# Minibinder mutations against thiosulfate sulfurtransferase PspE

Target, PspE: MINSLKKLFGFGPEVNYADLIQKGAIVVDVRSKDEYSNGHVNGSINIPVGSLSNNLAQLTDKSKTIITCCASGVRSASAKNILKSNGYTSVFNGGGWNSLNTKIKKQS

Starting binder: DLYELYFNRRADRPIQLFTLAYEETGSIKEAAKIVKEAGVTTKAEAKMYYDDLRAFPDGMELYVEAFREILELFNQ

In silico complex, binder last:
Amino acid sequence: MINSLKKLFGFGPEVNYADLIQKGAIVVDVRSKDEYSNGHVNGSINIPVGSLSNNLAQLTDKSKTIITCCASGVRSASAKNILKSNGYTSVFNGGGWNSLNTKIKKQS
Amino acid sequence: DLYELYFNRRADRPIQLFTLAYEETGSIKEAAKIVKEAGVTTKAEAKMYYDDLRAFPDGMELYVEAFREILELFNQ
């Protein structure tokens, strides 16, 4: 029963971030500017979570897929909620940027 | 399907549940209790989230307090 419910409701296949990026998804790193400058997913843009709602002009197409990332996944979870509240329809919490980077390479 | 949309990342579960519980109760302590009792995060995960948030608290002050309270409940 538990396995059937997991299959039905949630623990299916991992998100294919490499495929999403190939189809035009944007990786948004919501860490501080200093954190971003010290290493980040190649091609990502940096919009710190604390100012995200005031900097949405950088993300003009609200139908475009966005993958948020940060250090541990917590700030990027909050960023996902902020974006969804502002009309972005396809948002994924990509978790920690190092882990996301590893997943992108593995899925490529 | 719906579960995947709400809970496809480990951090999504405690963040989303805390936010909903806080909107309902108006209380950081009560919402933290709901999150801890729901079993959607471990003590180790909550510690990692708290450490990350308190180092970079701008715009995340509510969740800094949330995870501090959740950790206190794990330590009881």

All structures and outcomes here come from computational predictions, not measurements.

## Glu4→Gln, Asp52→Leu and Met60→Leu

Relative to the starting binder, this mutant is predicted to bind about the same. In a different pose, Leu52 loses the aspartate's hydrogen bond to target Ser72 and salt bridge to Arg75, while Gln4 gains a hydrogen bond to target Glu35. Position 60 trades target Val49 and Ser78 for Arg75. Gains may offset losses, and the start remains the running best.

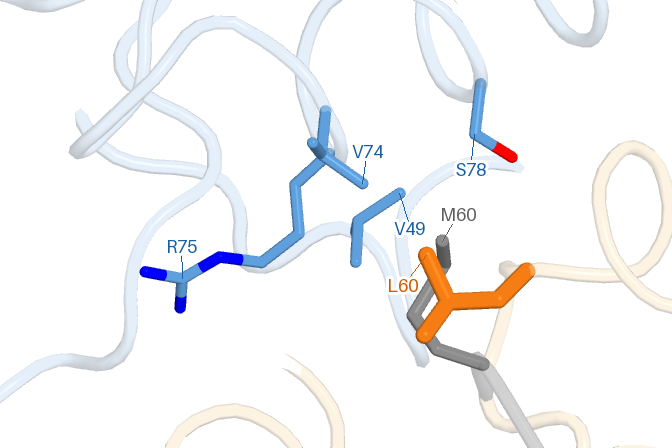
Met60→Leu near target Val49, Arg75 and Ser78, with the old side chain gray, the new one orange and target residues blue. The close-ups each come from a single predicted structure, whose polar contacts are dashed; the description keeps to bonds found in a majority of the models.

## Asp12→His

Asp12→His, applied to this binder, yields a looser predicted binder. Asp12, in the first helix, forms a salt bridge with target Lys80 and a hydrogen bond to Asn93. Histidine lacks the negative charge, which may explain why the mutant cannot be placed reliably.

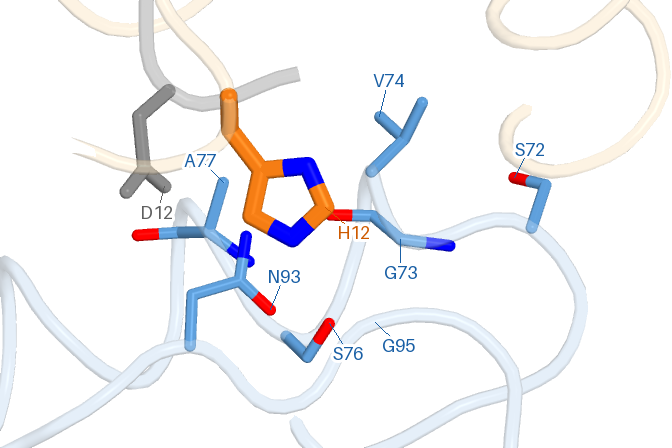
Asp12→His, laid onto the earlier pose, near target Ala77 and Asn93.

## Tyr3→Leu

Tyr3→Leu is likely a wash. Neither side chain holds a contact with the target from this loop position, although the pose shifts. Tyr3 stays.

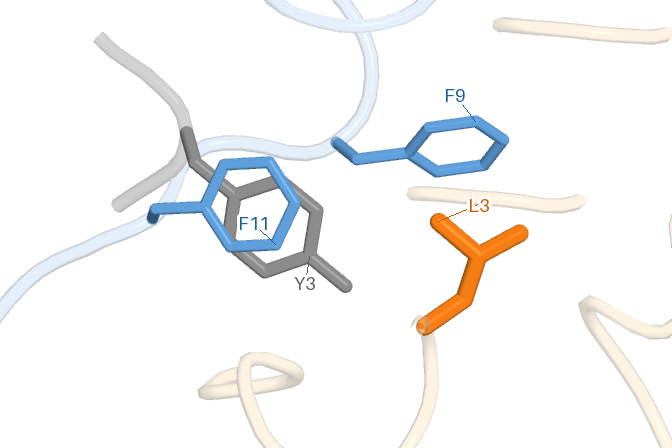
Tyr3→Leu near target Phe9 and Phe11, with the old binder laid onto the new pose.

## Phe56→Arg

Should Phe56→Arg be made, recognition of the target is expected to deteriorate. The loop phenylalanine rests against target Ser32, Glu35 and Arg75, whereas the mutant has no dependable pose. A flexible cation may be a poor substitute for a ring beside target Arg75.

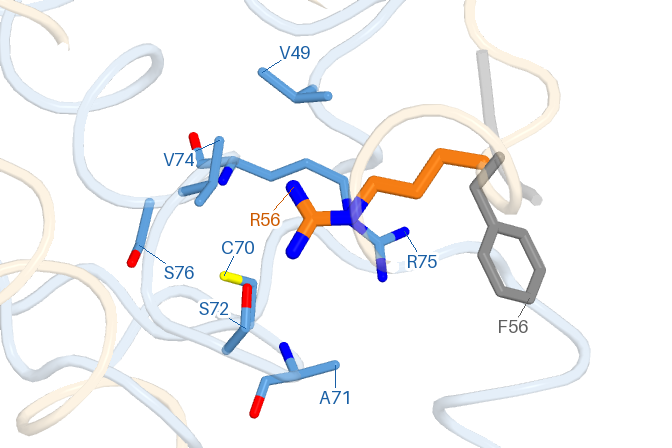
Phe56→Arg, laid onto the earlier pose, near target Ser72, Val74 and Arg75.

## Met60→Tyr

Versus the running best, Met60→Tyr is predicted to bind worse. Met60 reaches from a loop to target Val49 and Ser78, and with tyrosine the docking becomes uncertain. The site may favor an aliphatic chain over a bulky, rigid ring.

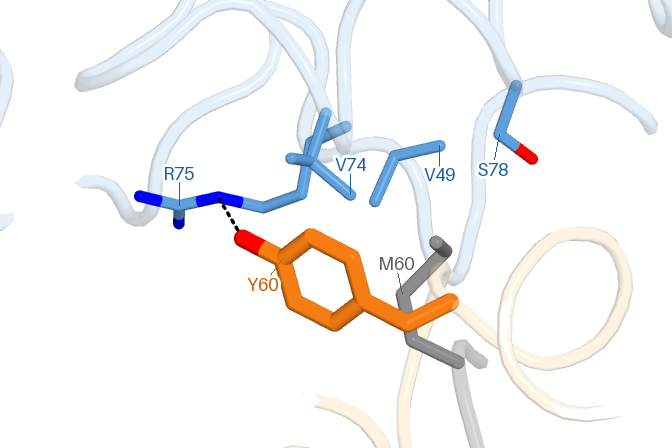
Met60→Tyr beside target Val49, Val74 and Ser78.

## Asp12→Gln

Relative to the running best, Asp12→Gln is expected to bind worse. Glutamine could in principle hydrogen-bond to target Asn93, but it cannot replace the salt bridge to Lys80, and no convincing pose emerges. This again suggests a need for a short, acidic side chain.

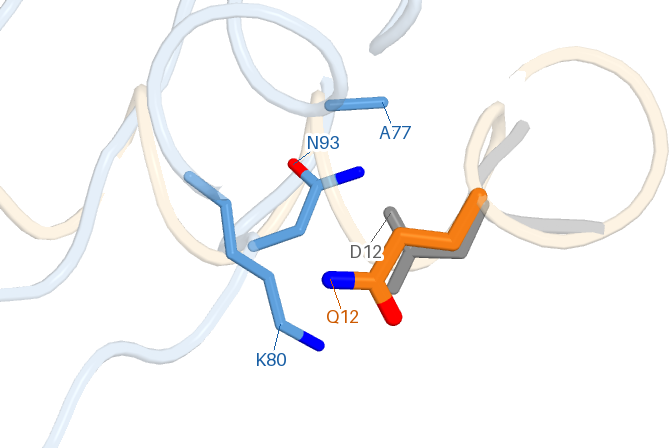
Asp12→Gln, laid onto the earlier pose, near target Lys80 and Asn93.

## Leu53→Pro

Applied to this binder, Leu53→Pro loosens predicted binding. Leu53 lies against target Val74, while the mutant's placement is unreliable. Proline probably both removes hydrophobic packing and disrupts the binder's third helix, where it sits.

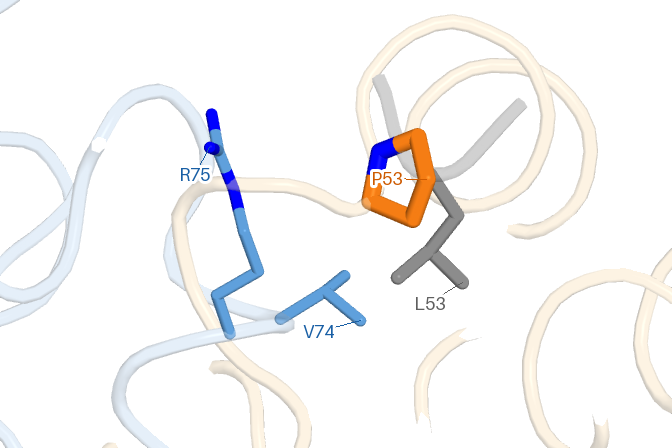
Leu53→Pro, laid onto the earlier pose, near target Val74 and Arg75.

## Phe56→His

Phe56→His is likely an improvement, and becomes the running best. Histidine gives up target Ser32 but keeps a ring against Glu35 and Arg75, adding a hydrogen bond to Glu35. A polar ring seems to suit this charged patch. Elsewhere, binder Gln16 gains a hydrogen bond to target Asn81.

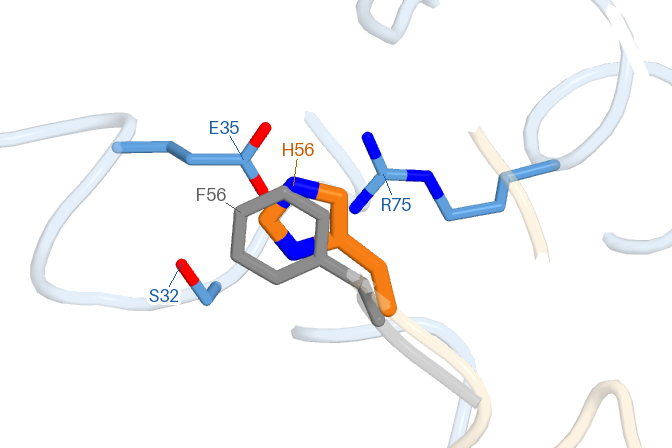
Phe56→His beside target Ser32, Glu35 and Arg75.

## Asn8→Gln

Should Asn8→Gln be made, predicted recognition deteriorates. The loop asparagine nestles against target Asn93 and hydrogen-bonds to its backbone. Glutamine only grazes target Glu14 and Val15 in a shifted pose, suggesting that the extra methylene misplaces the amide.

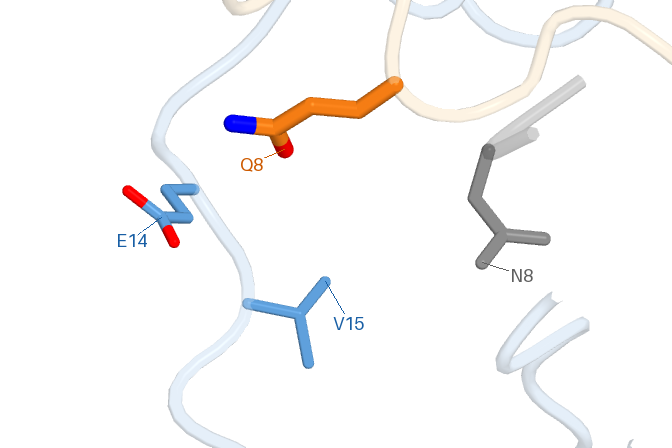
Asn8→Gln near target Glu14 and Val15, with the old binder laid onto the new pose.

## Gln16→His

Versus the running best, Gln16→His is expected to bind worse. The hydrogen bond from this first-helix position to target Asn81 fades to a glancing contact, and the pose shifts. The stiffer ring may not match glutamine's reach.

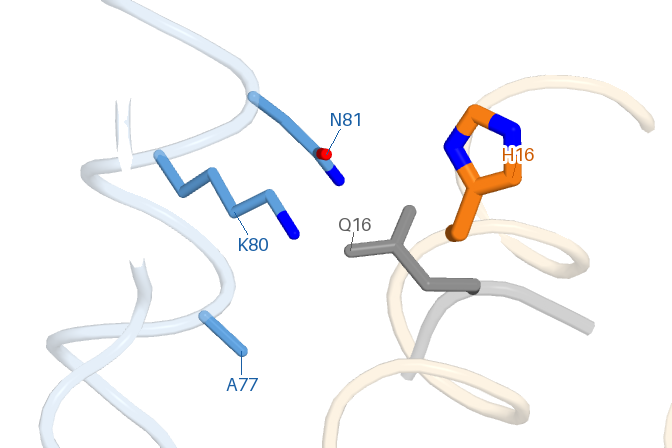
Gln16→His near target Ala77, Lys80 and Asn81.

## Arg9→Asp, Val40→Trp and Tyr49→Thr

Relative to the running best, this mutant is predicted to bind far worse. Beforehand, binder Arg9 lies along target Asn93, Gly94 and Gly95, near the like charge of Lys103. Binder Val40 brushes target Phe9, and binder Tyr49 covers target Val74. The mutant has no trustworthy pose, and the loss cannot be assigned to any one mutation.

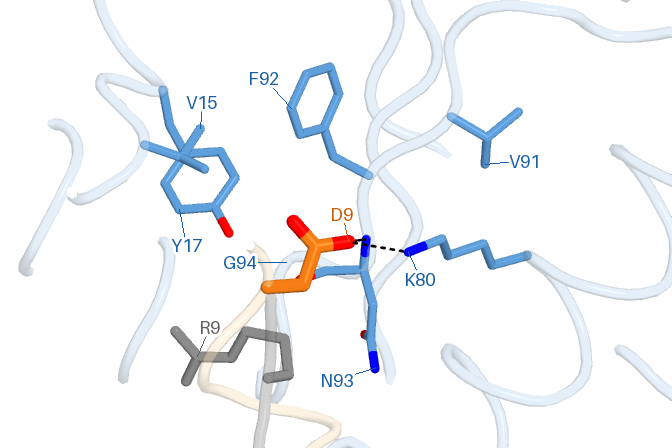
Arg9→Asp near target Tyr17, Asn93 and Gly94.

## Tyr3→Gln

Tyr3→Gln yields a binder predicted to be equivalent to the running best, and is not kept. Binder Asp52 gains packing against target Ser72, but position 3 again makes no lasting contact, consistent with its tolerance of leucine.

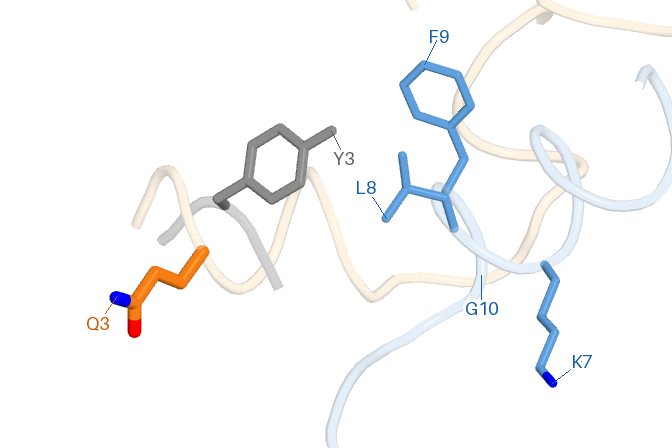
Tyr3→Gln near target Lys7, Leu8 and Phe9.

## Tyr6→Ser

Tyr6→Ser is likely an improvement, and is carried forward. Neither loop residue steadily touches the target. Binder Asp52 gains packing against target Ser72, while binder Gln16 loses its hydrogen bond to target Asn81. These contacts do not clearly explain the gain.

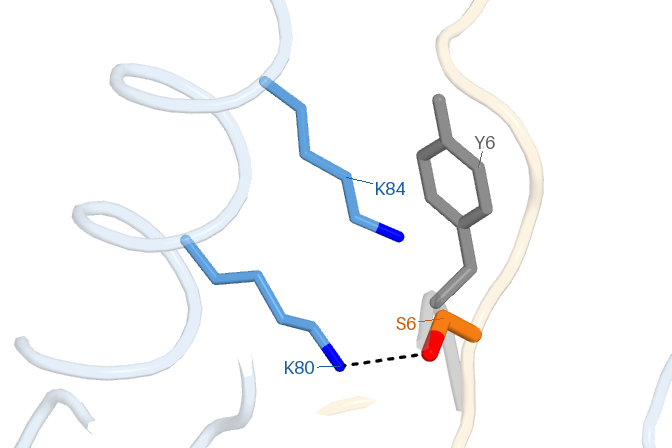
Tyr6→Ser with target Lys80 and Lys84.

## Asp52→Asn

Should Asp52→Asn be made, recognition is predicted to deteriorate sharply. From the third helix, Asp52 bonds with target Ser72 and Arg75 despite the nearby negative charge of Glu35. Asparagine keeps neither contact, and the pose shifts. Binder Asn8 also loses its hydrogen bonds to target Tyr17 and Asn93, and binder Asp12 its salt bridge to target Lys80. The carboxylate appears to anchor this particular pose; the earlier Leu52 mutant held level without it, but carried other mutations and docked differently.

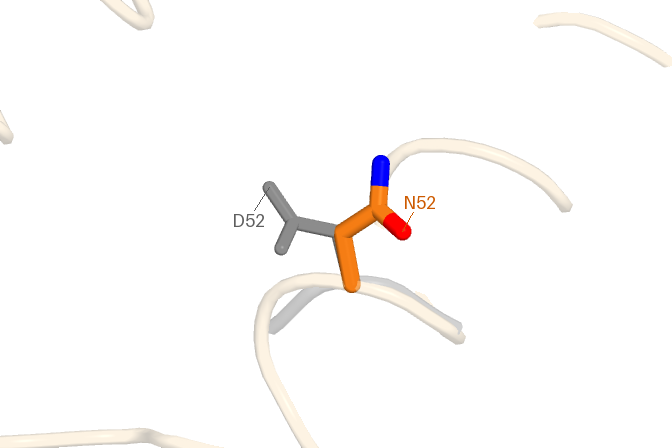
Asp52→Asn, with the old binder laid onto the new pose and no target residue close enough to draw.

## Leu53→Ile

Versus the running best, Leu53→Ile is modelled to bind about equally well, so leucine stays. Both isomers press against target Val74, which binder Met60 now also reaches. Unlike proline, isoleucine apparently preserves the hydrophobic fit.

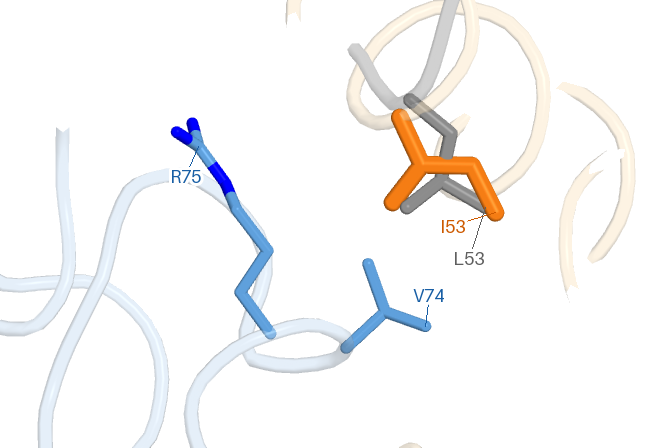
Leu53→Ile beside target Val74 and Arg75.

## Arg9→Asn

Relative to the running best, Arg9→Asn is predicted to bind better, and it is kept. In this background the loop arginine only skims target Phe11 and Asn93, whereas asparagine settles against Asn93. A compact, neutral side chain may fit there more easily.

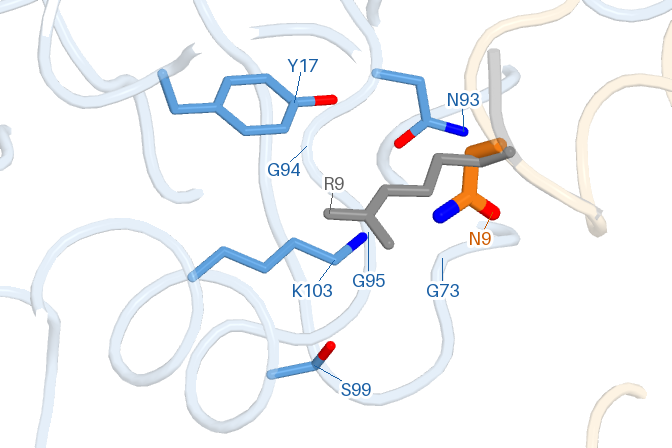
Arg9→Asn near target Asn93, Gly94 and Lys103.

## Asp12→Trp

Asp12→Trp, applied to this binder, yields much looser predicted binding. Aspartate's bonds to target Lys80 and Asn93 give way to an uncertain pose. Like histidine and glutamine, tryptophan removes the charge, and its bulk probably adds crowding.

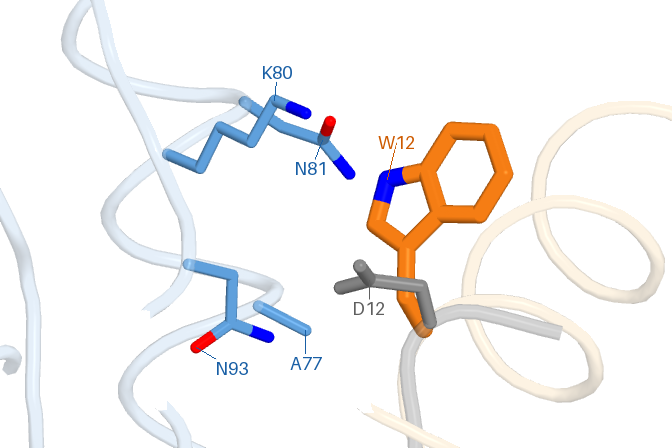
Asp12→Trp near target Ala77, Lys80 and Asn93.

## Thr19→Asn, Ala21→Val and Leu53→Ile

This combination is likely an improvement, and all three mutations are kept. In the first helix, position 19 still only brushes target Asn81, and position 21 still has no stable target contact. Ile53 maintains the packing against target Val74. Elsewhere, binder Val40 closes onto target Phe9, and binder Met60 and Phe67 onto target Val74. Leu53→Ile alone was neutral in an earlier background, and no single mutation can be credited.

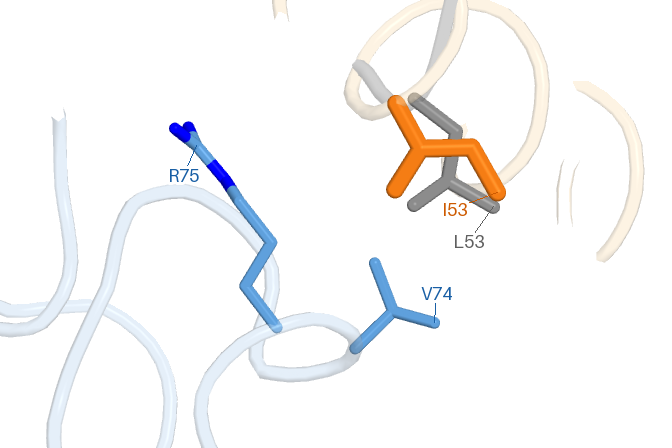
Leu53→Ile in the triple mutant, beside target Val74 and Arg75.

## The resulting binder

The best design overall carries Tyr6→Ser, Arg9→Asn, Thr19→Asn, Ala21→Val, Leu53→Ile and Phe56→His. It is predicted to bind far better than the start, with a confidently modelled interface.

Final binder: DLYELSFNNRADRPIQLFNLVYEETGSIKEAAKIVKEAGVTTKAEAKMYYDDIRAHPDGMELYVEAFREILELFNQ

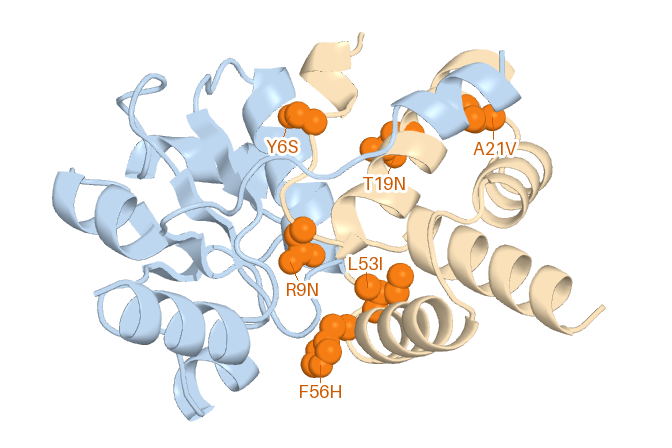
The final complex, with the target pale blue, the binder pale orange and side chains that differ from the start as orange spheres.

## What PspE wants from a binder

The predictions favor two acidic anchors: binder Asp12 against target Lys80 and Asn93, and binder Asp52 against target Ser72 and Arg75. Alongside them, binder Ala11, Ile15, Tyr49, Ile53, Met60 and Phe67 form a largely hydrophobic cradle for target Val74, with leucine also acceptable at 53. Binder Phe7, Leu17 and Val40 gather around target Phe9, though none is tested alone.

At the polar patches, the predictions prefer short amides at binder positions 8 and 9, beside target Asn93, and histidine at 56, beside target Glu35. They also favor glutamine over histidine at binder position 16 and, for unclear reasons, serine over tyrosine at 6. Position 3 is tolerant.

In this pose, they argue against neutralizing either anchor, even with a similar amide, and against lengthening binder Asn8 or placing proline at 53, arginine at 56 or tyrosine at 60.